Designing a nanobody against an EexN family lipoprotein

The target is an EexN family lipoprotein from Serratia fonticola: MKLKVMLLIISSILISGCGEEEVKSKQWWIEHPEETVNKYLECKKSGKDTPNCRNISDASIHLSKIHEPMKRIAKEEADKIKKDRGL

The starting nanobody, numbered sequentially along its chain: QVQLVESGGGLVQPGRSLRLSCAASGYFFPIGRVAWYRQAPGKQRELVASINAFGGTNYADSVKGRFTISRDNGKNTVYLQMNSLKPEDTAVYYCNVGGDEYWGQGTQVTVSS

This is the structural model for those sequences.
Amino acid sequence: MKLKVMLLIISSILISGCGEEEVKSKQWWIEHPEETVNKYLECKKSGKDTPNCRNISDASIHLSKIHEPMKRIAKEEADKIKKDRGL
Amino acid sequence: QVQLVESGGGLVQPGRSLRLSCAASGYFFPIGRVAWYRQAPGKQRELVASINAFGGTNYADSVKGRFTISRDNGKNTVYLQMNSLKPEDTAVYYCNVGGDEYWGQGTQVTVSS
């Protein structure tokens, strides 16, 4: 058989992360609001119960009072819930 | 202004059930972690159960398999279903949102013959 099979074997074996994600405190997340917004969206997508996702759930409450992007997320979530219930 | 109102406490016999409710005011409720703490006379306040904004739950070892935390974001309410109650569960139960951000006044649960 003269078929030249050009298999692009992805030879990069990513031995990813035996290390766990660094846990950051509630206060750290409050002090880094853009990272908190990004992490909130990641936690929401994954649904995982990690120490960081617990900490940012606390930090997000604080930030919803003083950080406009987080306040907008909180209001949008509340509005979506009302819409989904037909309210 | 944010208010947390606990209800559902009372006096019950061992082996019975109670359901605690915590109703919150404010649009922030869906994005926050909610927890139940309890404090018995002469003891430190302890975490009983928590539920994060994403549905993840955490329980004290002493209540695993007996207590269930849940939330209804449409009602801004979190619940603690307490089954198979023991005298050791006697305490004031506090609703908490956002860690140190918001606390309720507490509701008394007494488990006694």

All structures and binding effects here are computed and would need testing at the bench.

1. The binder's CDR2 takes two swaps, Phe54 to Met and Gly56 to Tyr. Phe54 lies against target Tyr40, Cys43, Lys44, Cys53 and Ile56, while Gly56 grazes Asp49. Binding-wise, the variant is predicted to be essentially unchanged. Met54 keeps only Lys44, but both new residues reach Gly47, perhaps compensating. The starting design remains the reference.

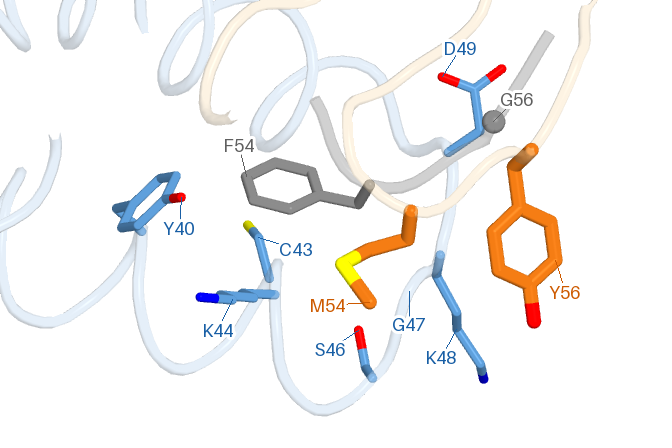
Phe54 to Met and Gly56 to Tyr near target Tyr40, Lys44 and Gly47, with old side chains gray, new ones orange and target residues blue. In every panel, a dashed line is a polar contact in that particular model; the text counts only contacts that most of the models share.

2. In CDR3, Val97 goes to Thr and Glu101 to Asp. Both touch target Ile61, and Glu101 also pairs with Lys26, Lys65 and His62. The computed effect on binding is neutral. Neither replacement holds a contact, but binder Tyr27 and Phe28 find new partners, which may offset the loss.

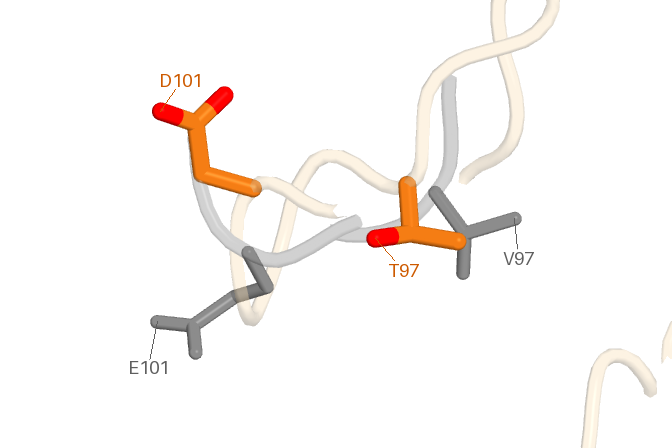
The swaps Val97 to Thr and Glu101 to Asp.

3. Pro30, resting on target Ile81, goes to Glu, and Phe54, in the Tyr40 patch, to Asp. With this pair, predicted binding gets much worse. No reliable pose emerges, plausibly because carboxylates are costly to bury against nonpolar surfaces.

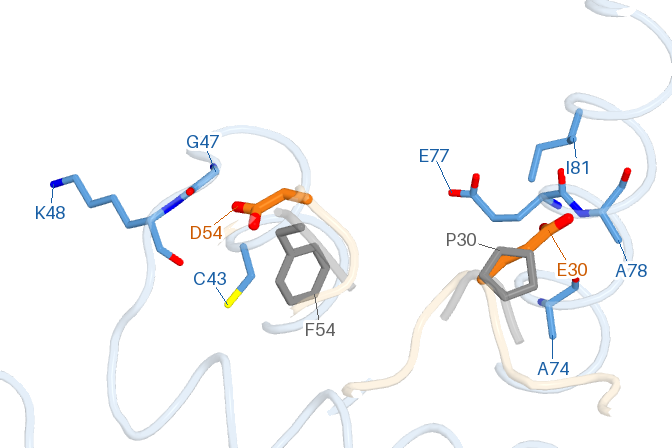
Pro30 to Glu and Phe54 to Asp, overlaid near target Cys43, Glu77 and Ile81.

4. CDR1 takes Tyr27 to Arg and Arg33 to His. Tyr27 contacts target Lys71, Ala74 and Lys75; Arg33 lies along Arg54 and Ser57 and forms a salt bridge with Asp58. In the prediction, binding is badly impaired. The binder cannot be placed with confidence. Histidine, shorter and mostly neutral, probably cannot replace that bridge.

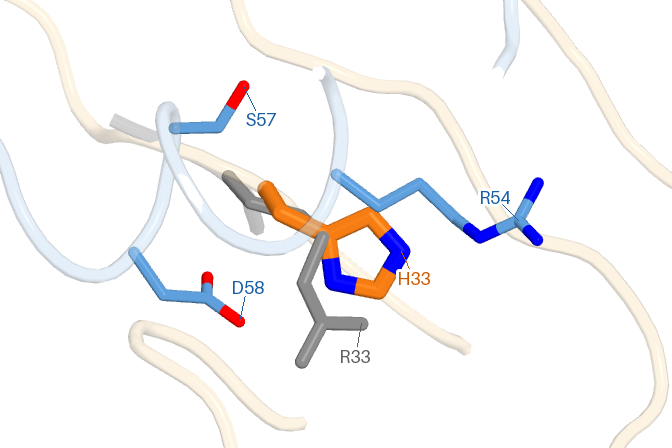
Arg33 to His beside target Arg54, Ser57 and Asp58.

5. Arg33 goes to Asn and Phe54 to Gln, changing the binder's partners for target Asp58 and the Tyr40 patch. The modelled effect on binding is strongly negative. The pose is uncertain, and giving up both a charge and an aromatic face is the likely cost.

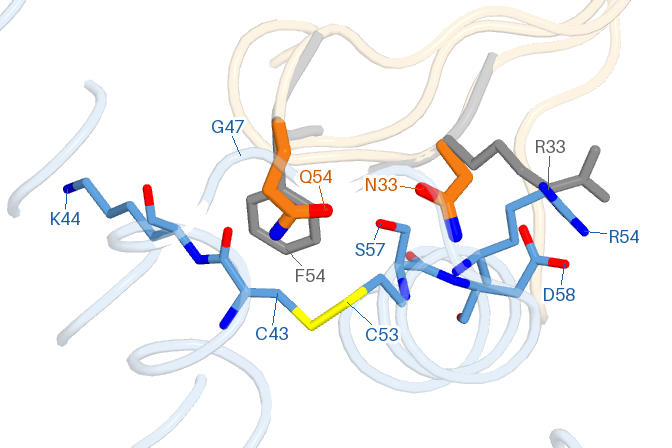
Arg33 to Asn and Phe54 to Gln, overlaid near target Cys43, Lys44 and Asp58.

6. Gly32, which skims target Ser57 and Ile61, goes to Thr; Asn52, hydrogen-bonded to Asp49, goes to Trp. Here, predicted binding gets better, making this the reference. Thr32 hydrogen-bonds to Ser57, and Trp52 covers Tyr40, Cys43, Lys44 and Ser57. The pose shifts: binder Arg33 now pairs with Asp49, Phe54 sits by Glu77, Lys80 and Ile81, and Tyr27 disengages. The broad indole probably suits the Tyr40 patch, though either swap could contribute.

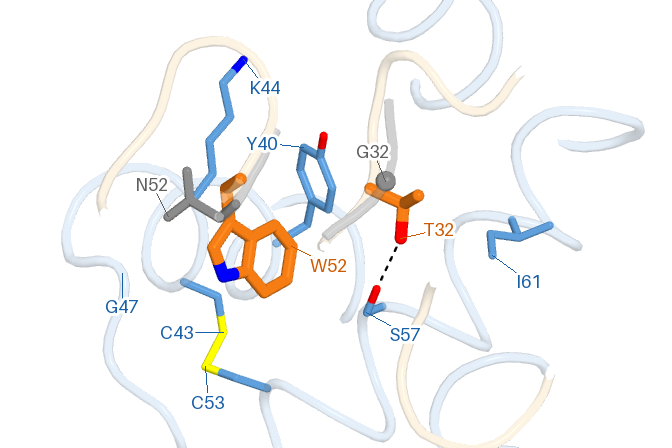
Gly32 to Thr and Asn52 to Trp near target Tyr40, Cys43, Lys44 and Ser57.

7. CDR3 takes Gly98 to Leu and Tyr102 to Phe. Gly98 brushes target Arg54, Ser57, Asp58 and Ile61, and Tyr102 leans on Ile61. Binding-wise, the variant is predicted to be severely impaired. Leu98 reaches Ile61, but Phe102 loses it, the pose moves, and hydrogen bonds to Ser57 and Asp58 disappear. There may be too little room for leucine.

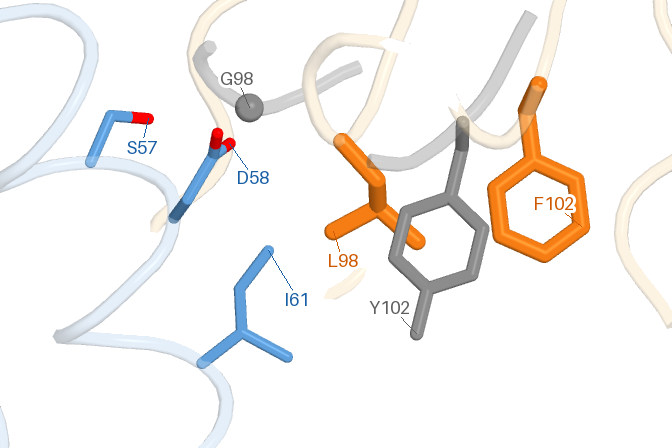
Gly98 to Leu and Tyr102 to Phe near target Ser57, Asp58 and Ile61.

8. Gly99 goes to Asp and Asp100 to Glu, where both original residues hydrogen-bond through their backbones to target Asp58. The expected effect on binding is sharply negative. The binder docks differently, with neither residue engaged. Another acid beside Asp58 is probably repelled, and the loop may need glycine's flexibility.

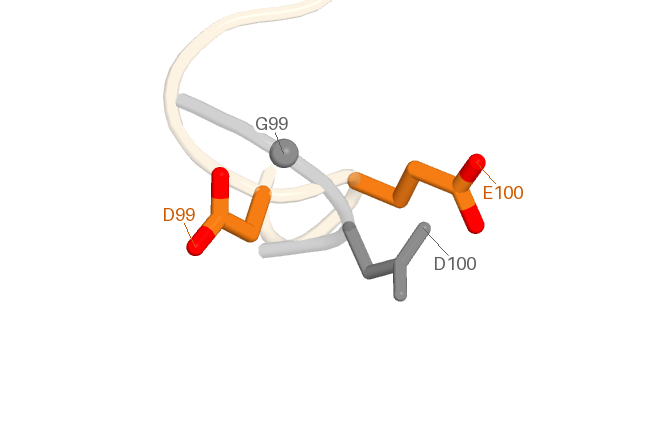
The swaps Gly99 to Asp and Asp100 to Glu.

9. Phe28, now without a stable contact, goes to Pro, and Gly55, just touching target Lys44, to Ala. When it comes to these swaps, predicted binding gets far worse. Neither new residue engages, and binder Gly56 and Thr32 lose their hydrogen bonds to Lys44 and Ser57. Both swaps restrict the backbone, so distorted loops are a reasonable guess.

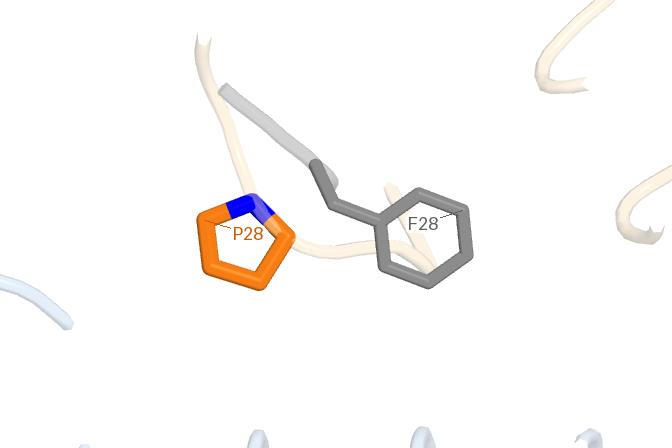
The swap Phe28 to Pro.

10. Pro30, now against target Glu77, goes to Arg, and Asn58, against Asp49, to His. Binding is predicted to be about unchanged, and the reference stays. Arg30 rests on Ile81 without forming a salt bridge, and His58 keeps Asp49, so the swaps seem to add little.

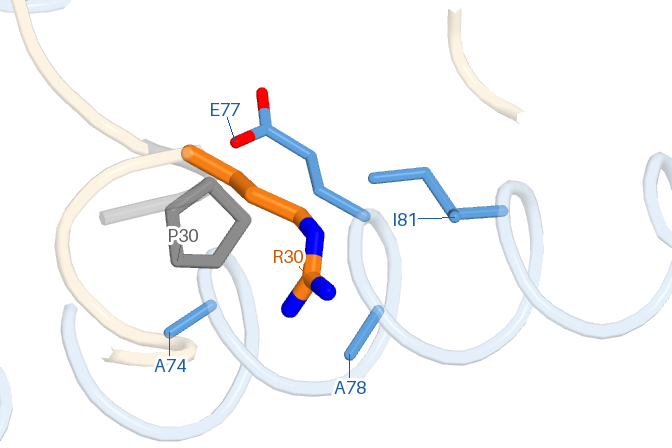
Pro30 to Arg near target Glu77, Ala78 and Ile81.

11. Trp52, covering the target's Tyr40 patch, goes to Met, and Gly99, backbone-bonded to Asp58, to Asp. The computed effect on binding is heavily negative. No convincing complex forms. Methionine lacks the indole's flat face, but Asp99 also appears in variant 8 and could account for the loss itself.

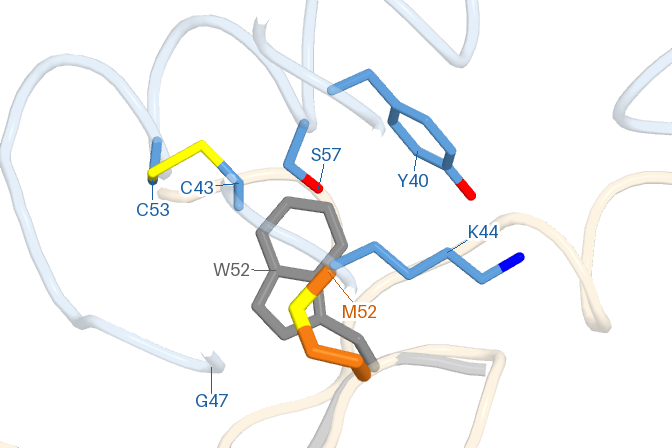
Trp52 to Met, overlaid near target Tyr40, Cys43 and Lys44.

12. Phe54 goes to Tyr and Glu101 to Arg. Phe54 contacts target Glu77, Lys80 and Ile81; Glu101 pairs with Lys26 and His62 but sits near the like-charged Asp58. Now predicted binding gets better, and both swaps enter the reference. Tyr54 adds hydrogen bonds to Asp84 and the backbone of Lys80 and Ile81, while Arg101 forms a salt bridge with Asp58. These gains apparently outweigh having Arg101 near Lys26 and losing Thr32's bond to Ser57. Binder Gly99 switches its backbone bond from Asp58 to Ser57.

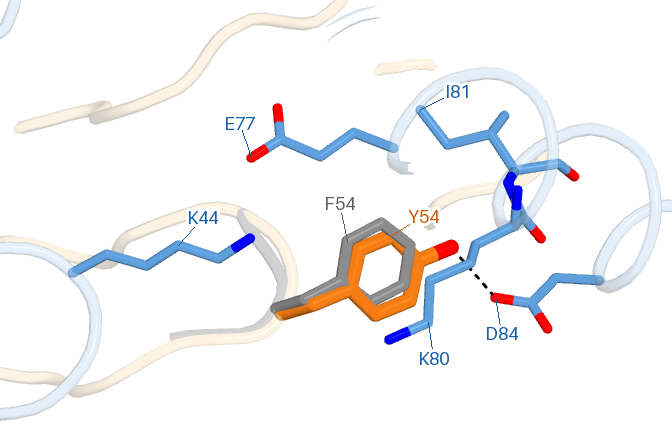
Phe54 to Tyr near target Lys80, Ile81 and Asp84.

13. Arg33, paired with target Asp49, goes to Glu, and Gly98, skimming the Ser57 helix, to Leu. Binding-wise, the variant is expected to be greatly impaired. No pose is trustworthy. Glu33 would face an acid, and Leu98 may crowd the helix, as suspected in variant 7.

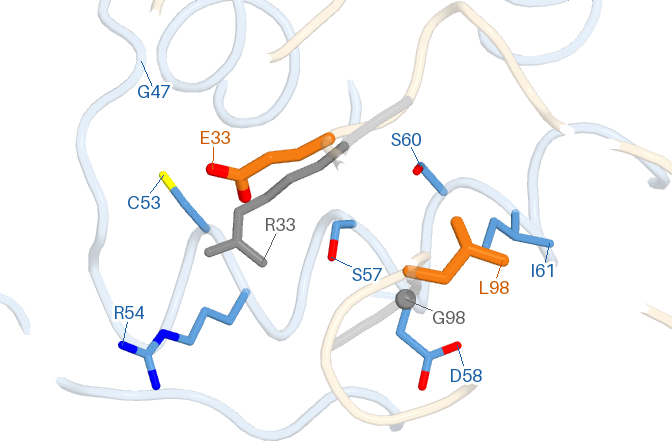
Arg33 to Glu and Gly98 to Leu, overlaid near target Arg54, Ser57 and Asp58.

14. Arg33, the partner of target Asp49, goes to Leu, as does Ser50, which only grazes Gly47. The predicted effect on binding is strongly negative. The docking is again unresolved. Leucine cannot supply the salt bridge, and extra bulk at 50 may clash with the target's loop.

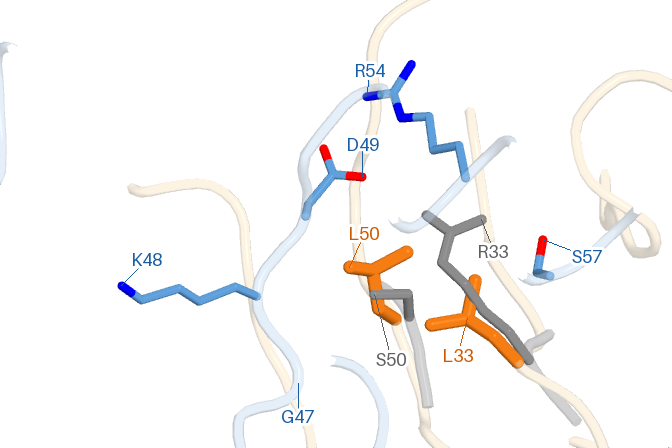
Arg33 to Leu and Ser50 to Leu, overlaid near target Gly47, Asp49 and Arg54.

15. Tyr27, currently disengaged, and Ala53, in light contact with target Lys44 and Glu77, both go to Leu. With these swaps, modelled binding gets better, and the variant becomes the reference. Leu53 nestles against Glu77 and Ile81, plausibly filling space that alanine leaves empty. Leu27 makes no lasting contact, so any contribution is probably indirect.

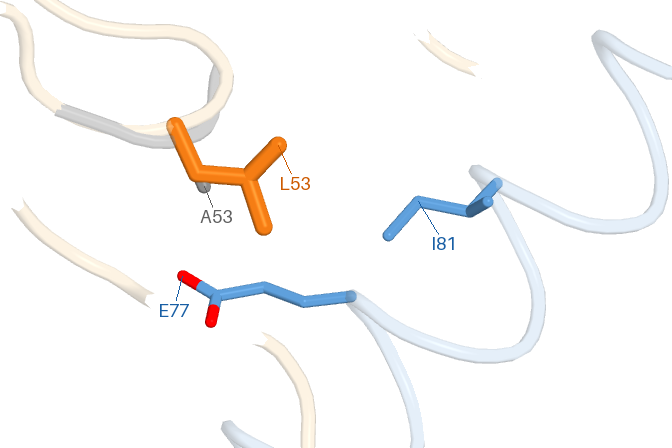
Ala53 to Leu beside target Glu77 and Ile81.

16. Leu53, against target Glu77 and Ile81, goes to Pro, and Gly55, beside Lys44, to Ser. Binding is predicted to be substantially impaired. Ser55 hydrogen-bonds to the Lys44 backbone, but Pro53 gives up Ile81 and binder Tyr54 loses Asp84. Lost packing and an altered CDR2 turn could both be responsible.

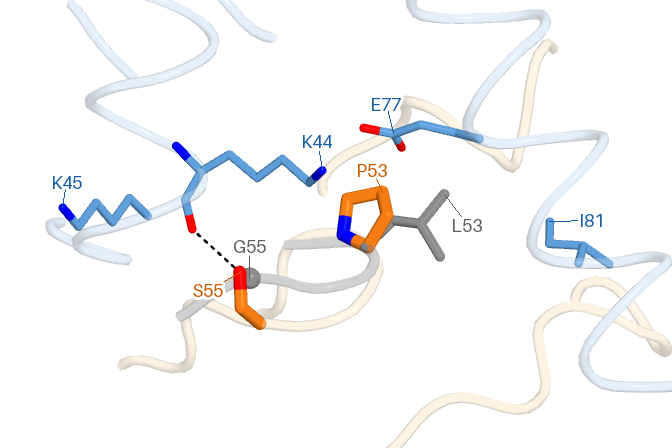
Leu53 to Pro and Gly55 to Ser near target Lys44, Glu77 and Ile81.

17. Trp52, on the target's Tyr40 patch, goes to Thr, and Tyr54, on Lys80, Ile81 and Asp84, to Val. The computed effect on binding is severely negative. No dependable pose remains, presumably because these short, branched side chains cannot span either surface.

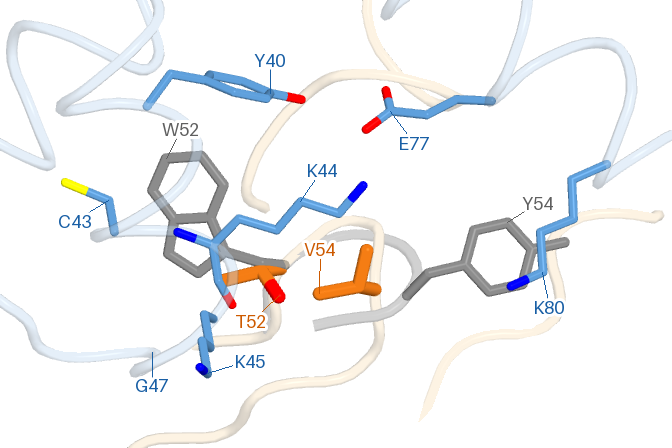
Trp52 to Thr and Tyr54 to Val, overlaid near target Tyr40, Lys44 and Lys80.

The best design is variant 15, carrying Leu27, Thr32, Trp52, Leu53, Tyr54 and Arg101. It is predicted to bind far better than the start, with a confidently modelled interface.

Its sequence is: QVQLVESGGGLVQPGRSLRLSCAASGLFFPITRVAWYRQAPGKQRELVASIWLYGGTNYADSVKGRFTISRDNGKNTVYLQMNSLKPEDTAVYYCNVGGDRYWGQGTQVTVSS

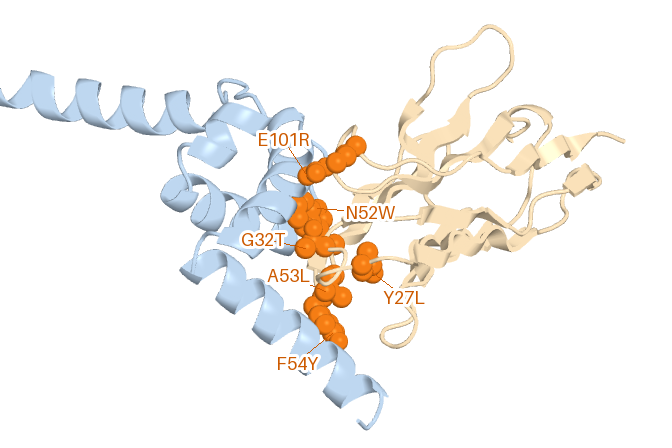
The final complex, with the target pale blue, the binder pale orange and the changed side chains as orange spheres.

The predictions favor a binder with a large aromatic at 52 over target Tyr40, Cys43 and Lys44, a leucine-sized hydrophobe at 53 against Glu77 and Ile81, and tyrosine at 54 to cover Lys80 and Ile81 while bonding to Asp84. They also favor arginines at 33 and 101, opposite target Asp49 and Asp58, and backbone hydrogen bonds from Gly56 and Gly99 to Lys44 and Ser57. Binder position 30 tolerates proline or arginine, and 27 needs no direct contact.

They disfavor replacing the binder's Arg33, shrinking Trp52 or Tyr54, adding acid near target Asp58, and putting side chains on binder Gly55, Gly98 or Gly99. Because every variant changes two residues, each of these preferences is an inference from paired swaps.